# Reshaping a nanobody against a DUF5082 domain-containing protein

The starting design is a 118-residue nanobody that the calculation cannot place with confidence on its target, a DUF5082 domain-containing protein from Bacillota. Every structure and every change in binding described here is predicted, and none has been measured.

Target, possibly one domain of a larger protein: MTLASYYSLLRKKGEELQRVYHCEAKLLNSQAEFQAYQRFVMEPELSSNTWDGKKAEKFQQIRHEDMLESYQDMMEQQFSVVFDQLSAKANDIKEEINLIRQMIAQLEAQQAEQ

Starting nanobody: QVQLVESGGGLVQAGGSLRLSCAASGSIDKNYRMGWYRQAPGKERELVAAIDFSDGFIYYADSVKGRFTISRDNAKNTVYLQMNSLKPEDTAVYYCAALRPRGYQFYWGQGTQVTVSS

Modelled complex:
Amino acid sequence: MTLASYYSLLRKKGEELQRVYHCEAKLLNSQAEFQAYQRFVMEPELSSNTWDGKKAEKFQQIRHEDMLESYQDMMEQQFSVVFDQLSAKANDIKEEINLIRQMIAQLEAQQAEQ
Amino acid sequence: QVQLVESGGGLVQAGGSLRLSCAASGSIDKNYRMGWYRQAPGKERELVAAIDFSDGFIYYADSVKGRFTISRDNAKNTVYLQMNSLKPEDTAVYYCAALRPRGYQFYWGQGTQVTVSS
């Protein structure tokens, strides 16, 4: 395989990793939004710097106590599963990138010895 | 708990440079990834650069490759973002973030404004 093909593959893998991290960022924003809803339901006073009240009104339609606790547990399990999958995917891509970098370094060293 | 404090933002002319710092207080171990996100008005936060403490892996968004450099100082639990060749489209609030992927924990700083004038 040529240096040019290794650099091309490295770029492709970097793009894949960026997409994984982008998905993490979007999921984090969604989780932070959901946690703000949970805090509002449990503590009626809202923090002045977290959120608008329209989303709080929507969440109040969910009758709570045991139902809210079950809903929270389900959502946290689903977030955890998705983050684990994204983390595993990111680690696989990073391993591939490190291998490609090693191959590039070997080929560049061979060329310098020429 | 982890607290993150950003500094180094400001107003700069296009083509100029700024260096952002993020000091972490509390327990940061090798299972954390730290990085910089930015958010322009009316847009979603986007990842700009990140460094994984477990293996030193560094990531850059394509829009900043070759212009921005992320680094860390392990002794101070501090992460830096050196921003060179700044463009007006780099204008945003820059947030430091710390993420522990397994066992999921996430922390944001308060953000620091970067404004690049043309």
């Amino acid at each position: 395989m040529t240096l040019a093909s290794y650099y091309s593959l490295l770029r492709k893998k970097g793009e894949e990793l960026q997409r994984v991290y982008h998905c993490e960022a979007k999921l984090l924003n969604s989780q932070a939004e959901f946690q703000a809803y949970q805090r509002f339901v449990m503590e009626p006073e809202l923090s002045s710097n977290t959120w608008d009240g329209k989303k709080a009104e929507k969440f109040q339609q969910i009758r709570h106590e045991d139902m809210l606790e079950s809903y929270q547990d389900m959502m946290e399990q689903q977030f955890s599963v998705v983050f684990d999958q994204l983390s595993a995917k990111a680690n696989d891509i990073k391993e591939e990138i490190n291998l490609i970098r090693q191959m590039i370094a070997q080929l560049e060293a061979q060329q310098a010895e020429q | 708990q982890v607290q993150l404090v950003e500094s180094g933002g400001g107003l700069v002319q296009a083509g100029g440079s700024l260096r952002l710092s993020c000091a972490a207080s509390g327990s940061i171990d090798k299972n954390y990834r730290m990085g910089w996100y930015r958010q322009a008005p009316g847009k979603e936060r986007e990842l700009v650069a990140a460094i994984d403490f477990s293996d030193g892996f560094i990531y850059y968004a394509d829009s900043v490759k070759g212009r921005f450099t992320i680094s860390r100082d392990n002794a101070k639990n501090t992460v830096y973002l050196q921003m060179n060749s700044l463009k007006p489209e780099d204008t945003a609030v820059y947030y430091c973030a710390a993420l522990r992927p397994r066992g999921y924990q996430f922390y944001w700083g308060q953000g620091t404004q970067v404004t690049v004038s043309s």

Numbering runs sequentially along each chain and does not follow an antibody scheme. Each round mutates the working design, the best nanobody so far, and is judged against it. Mutations carry forward only when the variant is favored.

## The CDR loops

Round 1 makes F57→Y/Y104→F, in CDR2 and CDR3. Without a settled pose, neither original residue has contacts to describe. Computed binding stays about level. Adding a hydroxyl to one ring and removing it from another leaves the placement uncertain, and the starting sequence is kept.

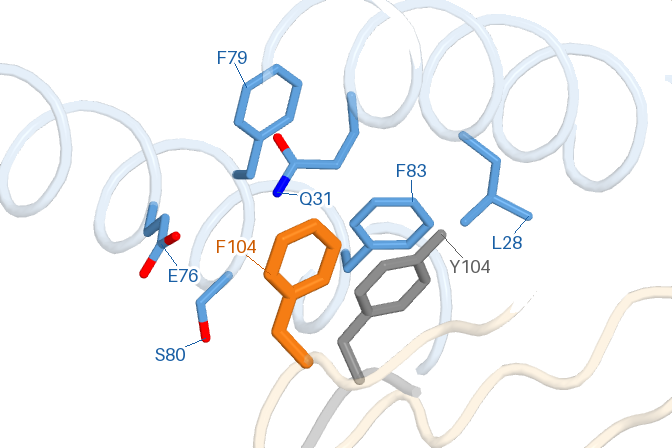
Y104→F beside target L28, F79, S80 and F83, with the old side chain in gray, the new one in orange and target residues in blue. These views use one predicted model apiece and draw its polar contacts as dashes; the description keeps to bonds found in a majority of the models.

Round 2 tries K30→S/Y104→W, in CDR1 and CDR3, again with no known contacts to start from. The calculation favors the pair, which becomes part of the working design. A defined pose appears, with W104 lying against target Q31, E76, F79, S80 and F83, while S30 makes no consistent contact. The larger ring may help seat CDR3, or losing the lysine may help indirectly, but this round cannot separate the two.

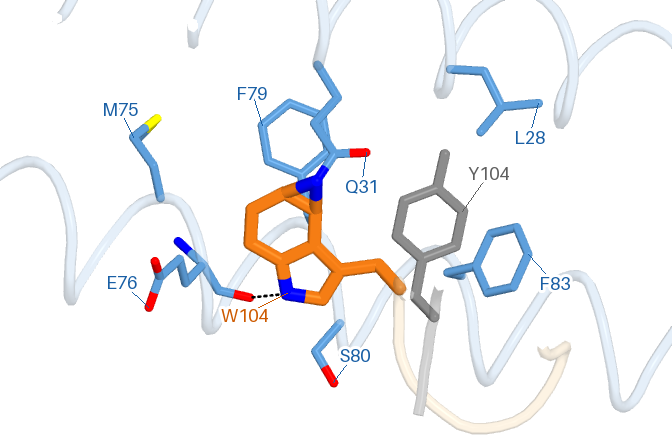
Y104→W among target Q31, E76, F79, S80 and F83.

Round 3 introduces Y59→L in CDR2, where the tyrosine rests on target Q18 and Y21. Computed binding goes up, and the leucine is kept. L59 retains those neighbors and adds target G14 and L17. Nearby, nanobody L47, A50 and D62 come to meet target Q18, Y21 and R11, respectively. A glycine leaves a shallow spot on a helix, and leucine probably fits there better than a long, rigid ring, letting the surrounding surface draw closer.

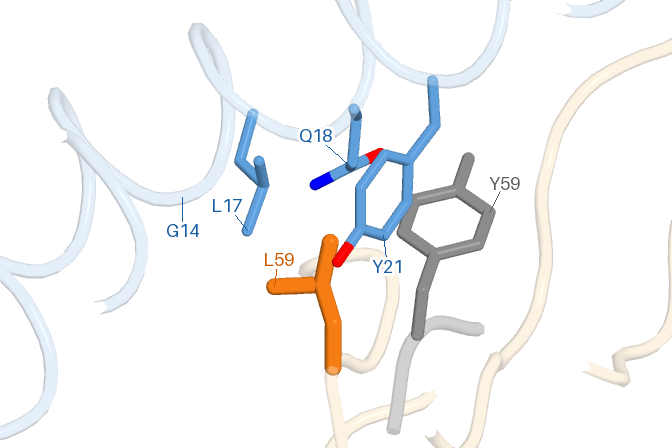
Y59→L with target G14, L17, Q18 and Y21.

## Around target E24, L28 and K94

Round 4 combines D52→I/F106→I. In CDR2, D52 forms a salt bridge with target K94, and in CDR3, F106 covers target A25 and L28. The variant is strongly disfavored and has no reliable pose. Isoleucine cannot replace aspartate as a charge partner for lysine, which is a plausible cause, though the change at position 106 could also contribute.

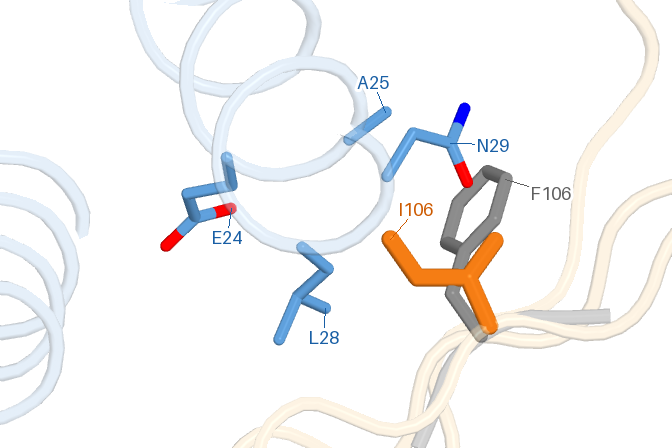
F106→I, laid onto the earlier design's pose, near target E24, A25, L28 and N29.

Round 5 makes L99→R, replacing a CDR3 leucine that leans on target L28. Predicted binding hardly moves, so leucine stays. The arginine forms a salt bridge with target E24 and a hydrogen bond with target S87. Meanwhile, nanobody W104 trades target S80 for E76, nanobody F106 trades target A25 for E24, and nanobody D62 leaves target R11. The new polar bonds may only repay these shifts and the cost of stripping water from a charge.

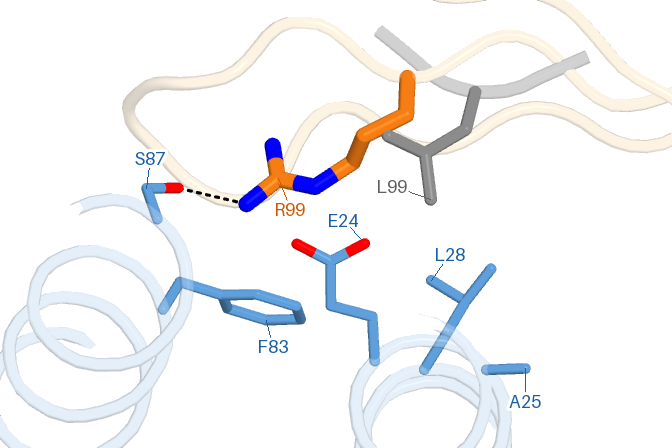
L99→R with target E24, L28 and S87.

Round 6 tests R33→Y in CDR1. The arginine lies along target Y21 and makes a salt bridge with target E24. Computed binding falls sharply. Tyrosine still touches target Y21, but the salt bridge is gone, as is the contact between nanobody D62 and target R11. A new hydrogen bond from nanobody Y37 to the backbone of target Y21 does not compensate, nor does wider packing by nanobody W104. This single mutation suggests that position 33 needs its charge pairing as well as its packing.

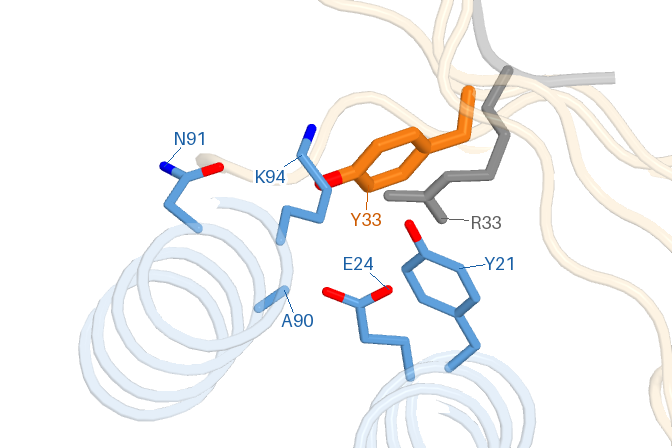
R33→Y beside target Y21, E24 and K94.

Round 7 pairs D55→L/L99→I. Like D52, the CDR2 residue D55 forms a salt bridge with target K94, while L99 contacts target L28. The calculation strongly disfavors the pair and can no longer place the nanobody reliably. Removing an acid from beside the lysine is a likely cost, although isoleucine, which branches close to the backbone, may also disturb CDR3.

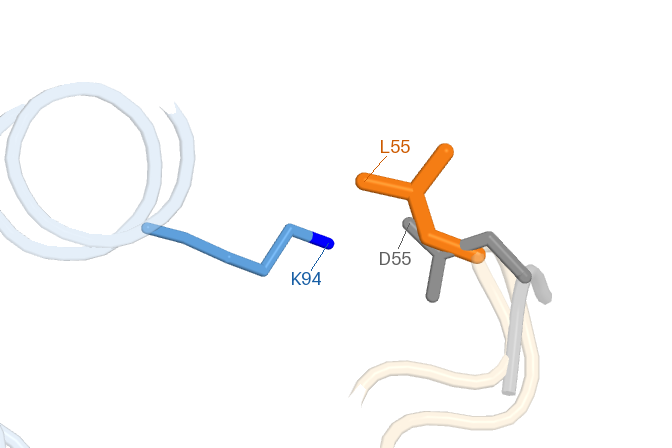
D55→L, laid onto the earlier design's pose, next to target K94.

Round 8 brings R33→Q/L99→P, changing the arginine that meets target Y21 and E24 and the leucine on target L28. Predicted binding drops steeply, and no dependable pose remains. Glutamine is polar but cannot form a salt bridge, and proline restricts the loop's backbone. Either could account for the loss.

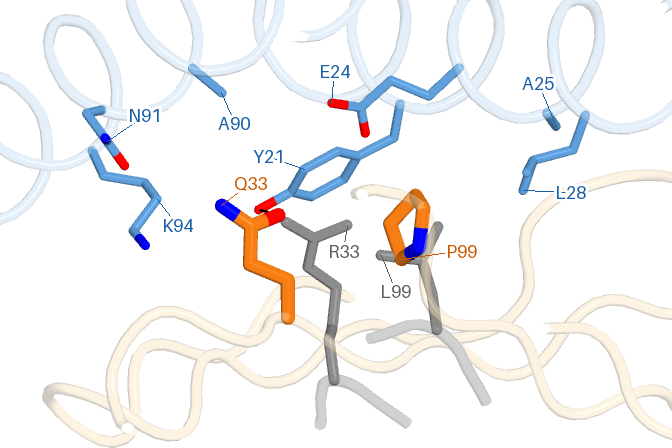
R33→Q/L99→P with target Y21, E24, A25 and L28.

## The nonpolar patches under CDR2 and CDR3

Round 9 makes F57→A in CDR2, where the phenyl ring sits against target L17, K94 and I97. Computed binding goes far down. The pose becomes uncertain too. The ring spans two helical stretches of the target, and alanine's methyl group is presumably too small to fill the space between them.

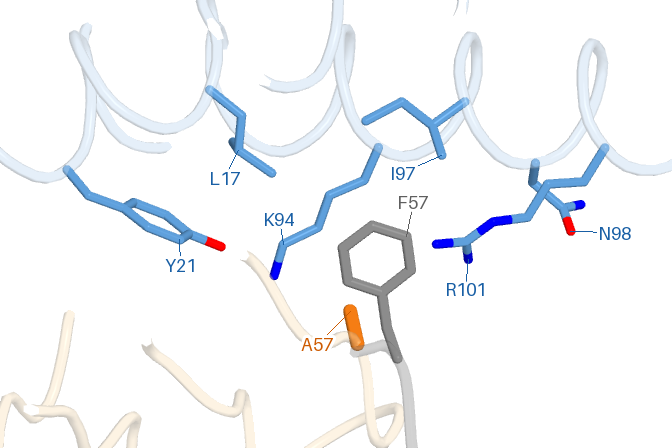
F57→A among target L17, K94, I97 and N98.

Round 10 tries W104→Y, restoring the starting residue where tryptophan now touches target L28, S80 and F83. The calculation finds little to choose between them, and tryptophan remains. Tyrosine keeps those contacts, reaches target F79, and hydrogen-bonds to both the side chain and backbone of target S80. Either ring seems to serve in this setting, which cautions against crediting the gain in round 2 to tryptophan alone.

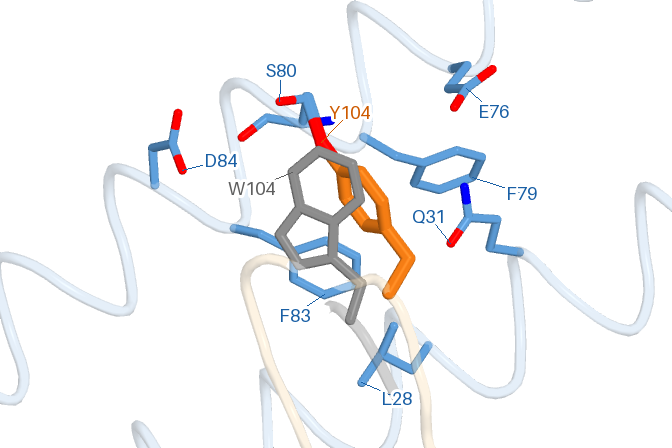
W104→Y with target L28, F79, S80 and F83.

Round 11 combines R33→L/L59→P. The arginine engages target Y21 and E24, and the leucine lies across target G14, L17, Q18 and Y21. This variant is heavily disfavored, with no clear placement on the target. Leucine at position 33 offers no charge, while proline at position 59 may distort the strand as well as reduce packing. Their shares of the loss are unknown.

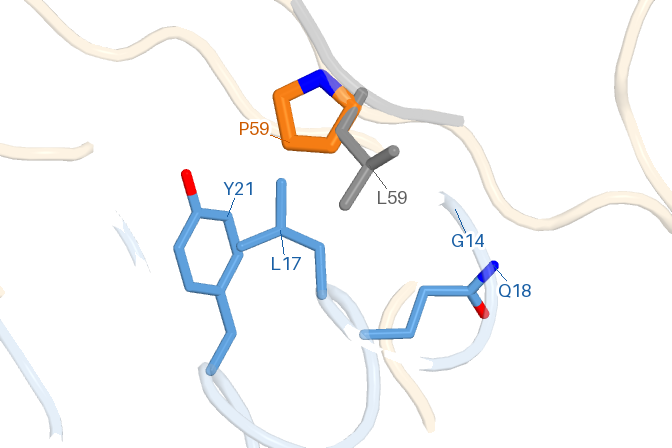
L59→P, laid onto the earlier design's pose, near target G14, L17, Q18 and Y21.

Round 12 introduces F106→L, at the CDR3 ring that covers target A25 and L28. Computed binding rises, and L106 joins the working design. Leucine touches the same residues, and the nanobody's framework residue W108 now reaches target N29. The smaller side chain probably preserves the nonpolar contact while letting its neighbor approach the helix.

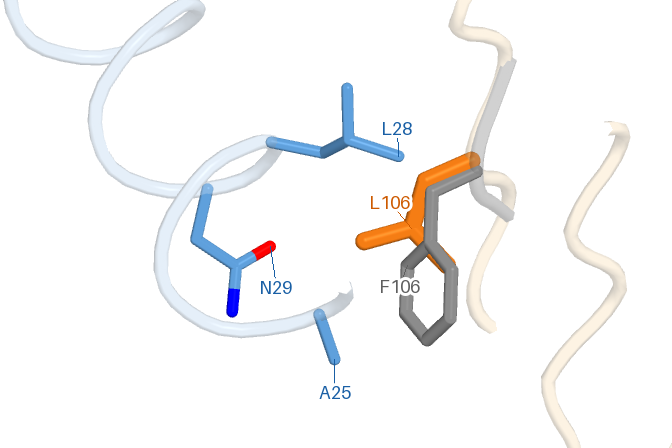
F106→L beside target A25, L28 and N29.

## The CDR2 strand and neighboring loops

Round 13 makes L59→Y, returning tyrosine to the site that contacts target G14, L17, Q18 and Y21. The calculation disfavors it. Tyrosine holds on to target Q18 alone. The framework also loses ground: nanobody Y37 and L47 leave target A25 and Q18, and nanobody E44 loses a salt bridge with target K26. Together with round 3, this suggests that the bulky ring props the surfaces apart.

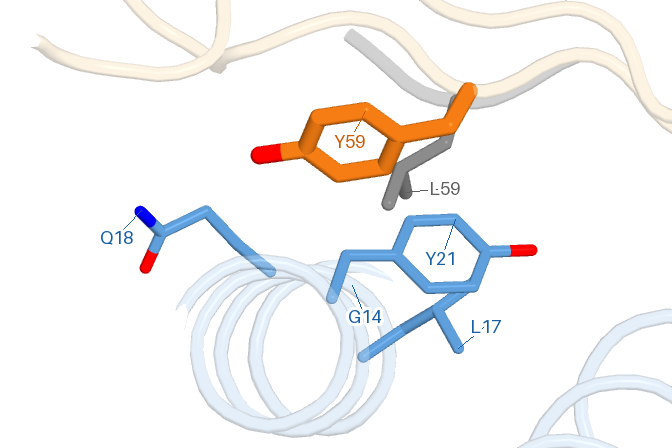
L59→Y with target G14, L17, Q18 and Y21.

Round 14 tests I58→V/L99→N. In CDR2, I58 hydrogen-bonds through its backbone to target R101, while L99 now contacts target E24 and L28. Computed binding goes down. Valine preserves the backbone bond, but asparagine only grazes target E24 and no longer meets L28. Lost packing at position 99 is the likelier cause, since asparagine also lacks the salt bridge that arginine made there, though a cost from valine is not excluded.

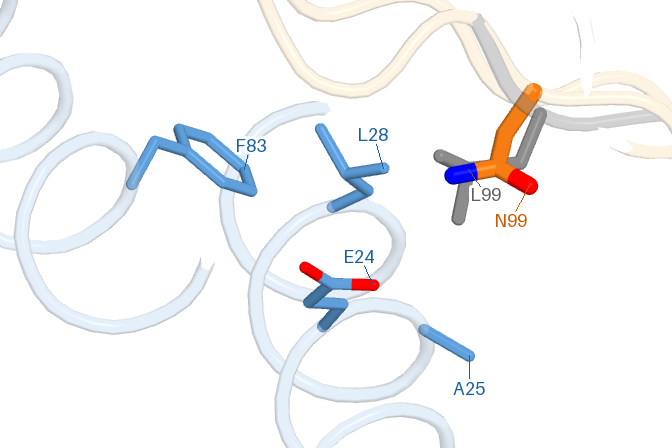
L99→N near target E24, A25, L28 and F83.

Round 15 tries I58→G, removing the side chain from the residue whose backbone bonds to target R101. Predicted binding is essentially unchanged, so isoleucine stays. The bond survives, and nanobody Y60 gains a backbone hydrogen bond to target Q18, while nanobody Y37 and W108 lose touch with target A25 and N29. Position 58 appears to contribute mainly through its backbone.

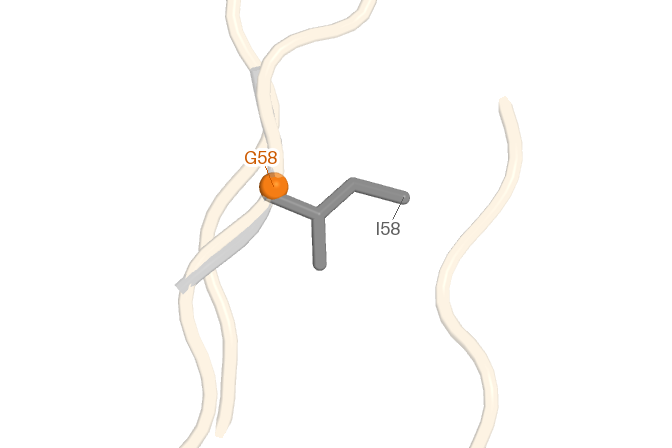
I58→G, with no target residue close enough to be drawn.

Round 16 pairs R33→L/Q105→W. The arginine meets target Y21 and E24, whereas Q105 in CDR3 only brushes target L28. Computed binding drops by a wide margin. Leucine still rests on target Y21 but makes no salt bridge, and tryptophan remains at the fringe. Nanobody P101 picks up target E24, but framework contacts with target A25, K26 and N29 disappear. Although two mutations are involved, the result fits the apparent need for positive charge at position 33.

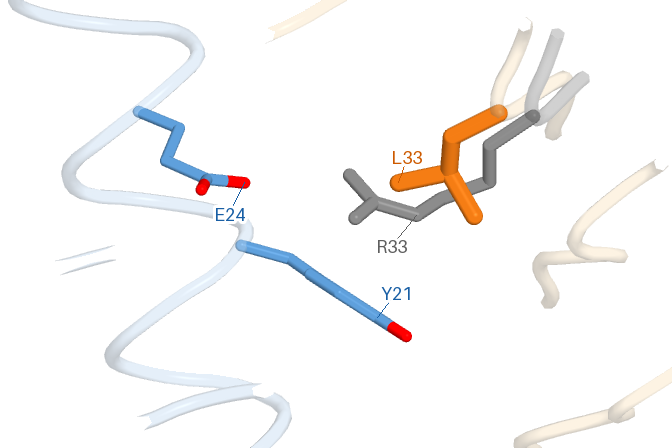
R33→L beside target Y21 and E24.

Round 17 makes F53→L/I58→T, both in CDR2. F53 has no lasting contact with the target, and I58 makes its backbone bond to target R101. The pair is favored by the calculation and carried forward. L53 likewise finds no steady partner, T58 keeps the bond, and nanobody Y60 gains a backbone hydrogen bond to target Q18. That same bond appears in round 15 without a net benefit, so the contacts do not clearly explain the gain.

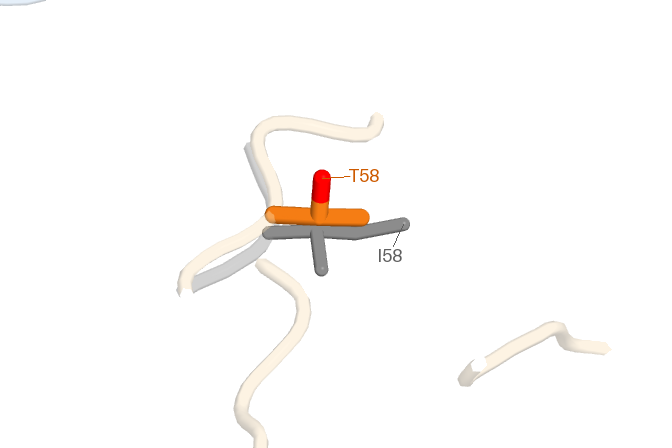
I58→T, with no target residue near enough to be shown.

## The whole interface

The best design is the one from round 17, which carries K30→S/F53→L/I58→T/Y59→L/Y104→W/F106→L. Its computed binding is far better than that of the start, and it has a confidently predicted pose on the target's helices.

Final nanobody: QVQLVESGGGLVQAGGSLRLSCAASGSIDSNYRMGWYRQAPGKERELVAAIDLSDGFTLYADSVKGRFTISRDNAKNTVYLQMNSLKPEDTAVYYCAALRPRGWQLYWGQGTQVTVSS

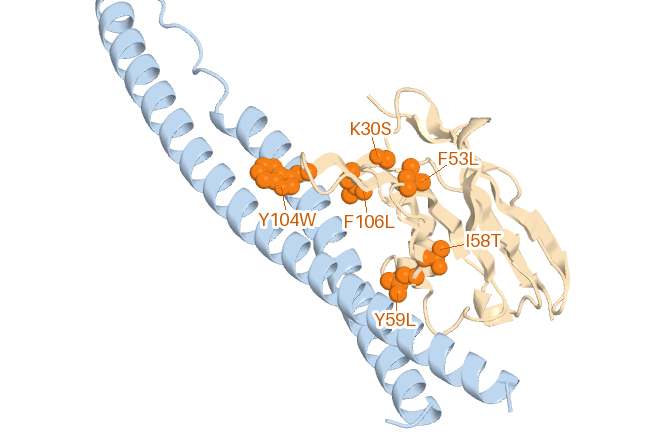
The final complex, with the target in pale blue, the nanobody in pale orange and the side chains that differ from the start as orange spheres.

The predictions favor a binder that answers this target's charges. Nanobody R33 pairs with target E24 while lying against target Y21, and nanobody D52 and D55 both pair with target K94. Every variant lacking one of these residues is strongly disfavored, although only the arginine is tested alone.

Around the charges, the calculation prefers nonpolar side chains sized to their sites. It favors a ring at position 57 against target L17 and I97, leucine over tyrosine at position 59 near target G14, and leucine over phenylalanine at position 106 on target A25 and L28. Position 104 accepts tryptophan or tyrosine against target S80 and F83. Position 99 accepts leucine on target L28 or arginine paired with target E24, and position 58 keeps its backbone bond to target R101 with every residue tried. The framework adds support through L47, Y60 and W108, though its D62 sits near the like charge of target E15, a possible repulsion that remains untested.

The predictions argue against trading the salt bridges for uncharged side chains, shrinking position 57 to alanine or returning tyrosine to position 59. Prolines at positions 59 and 99 and asparagine at 99 are also suspect, although each appears only alongside another mutation.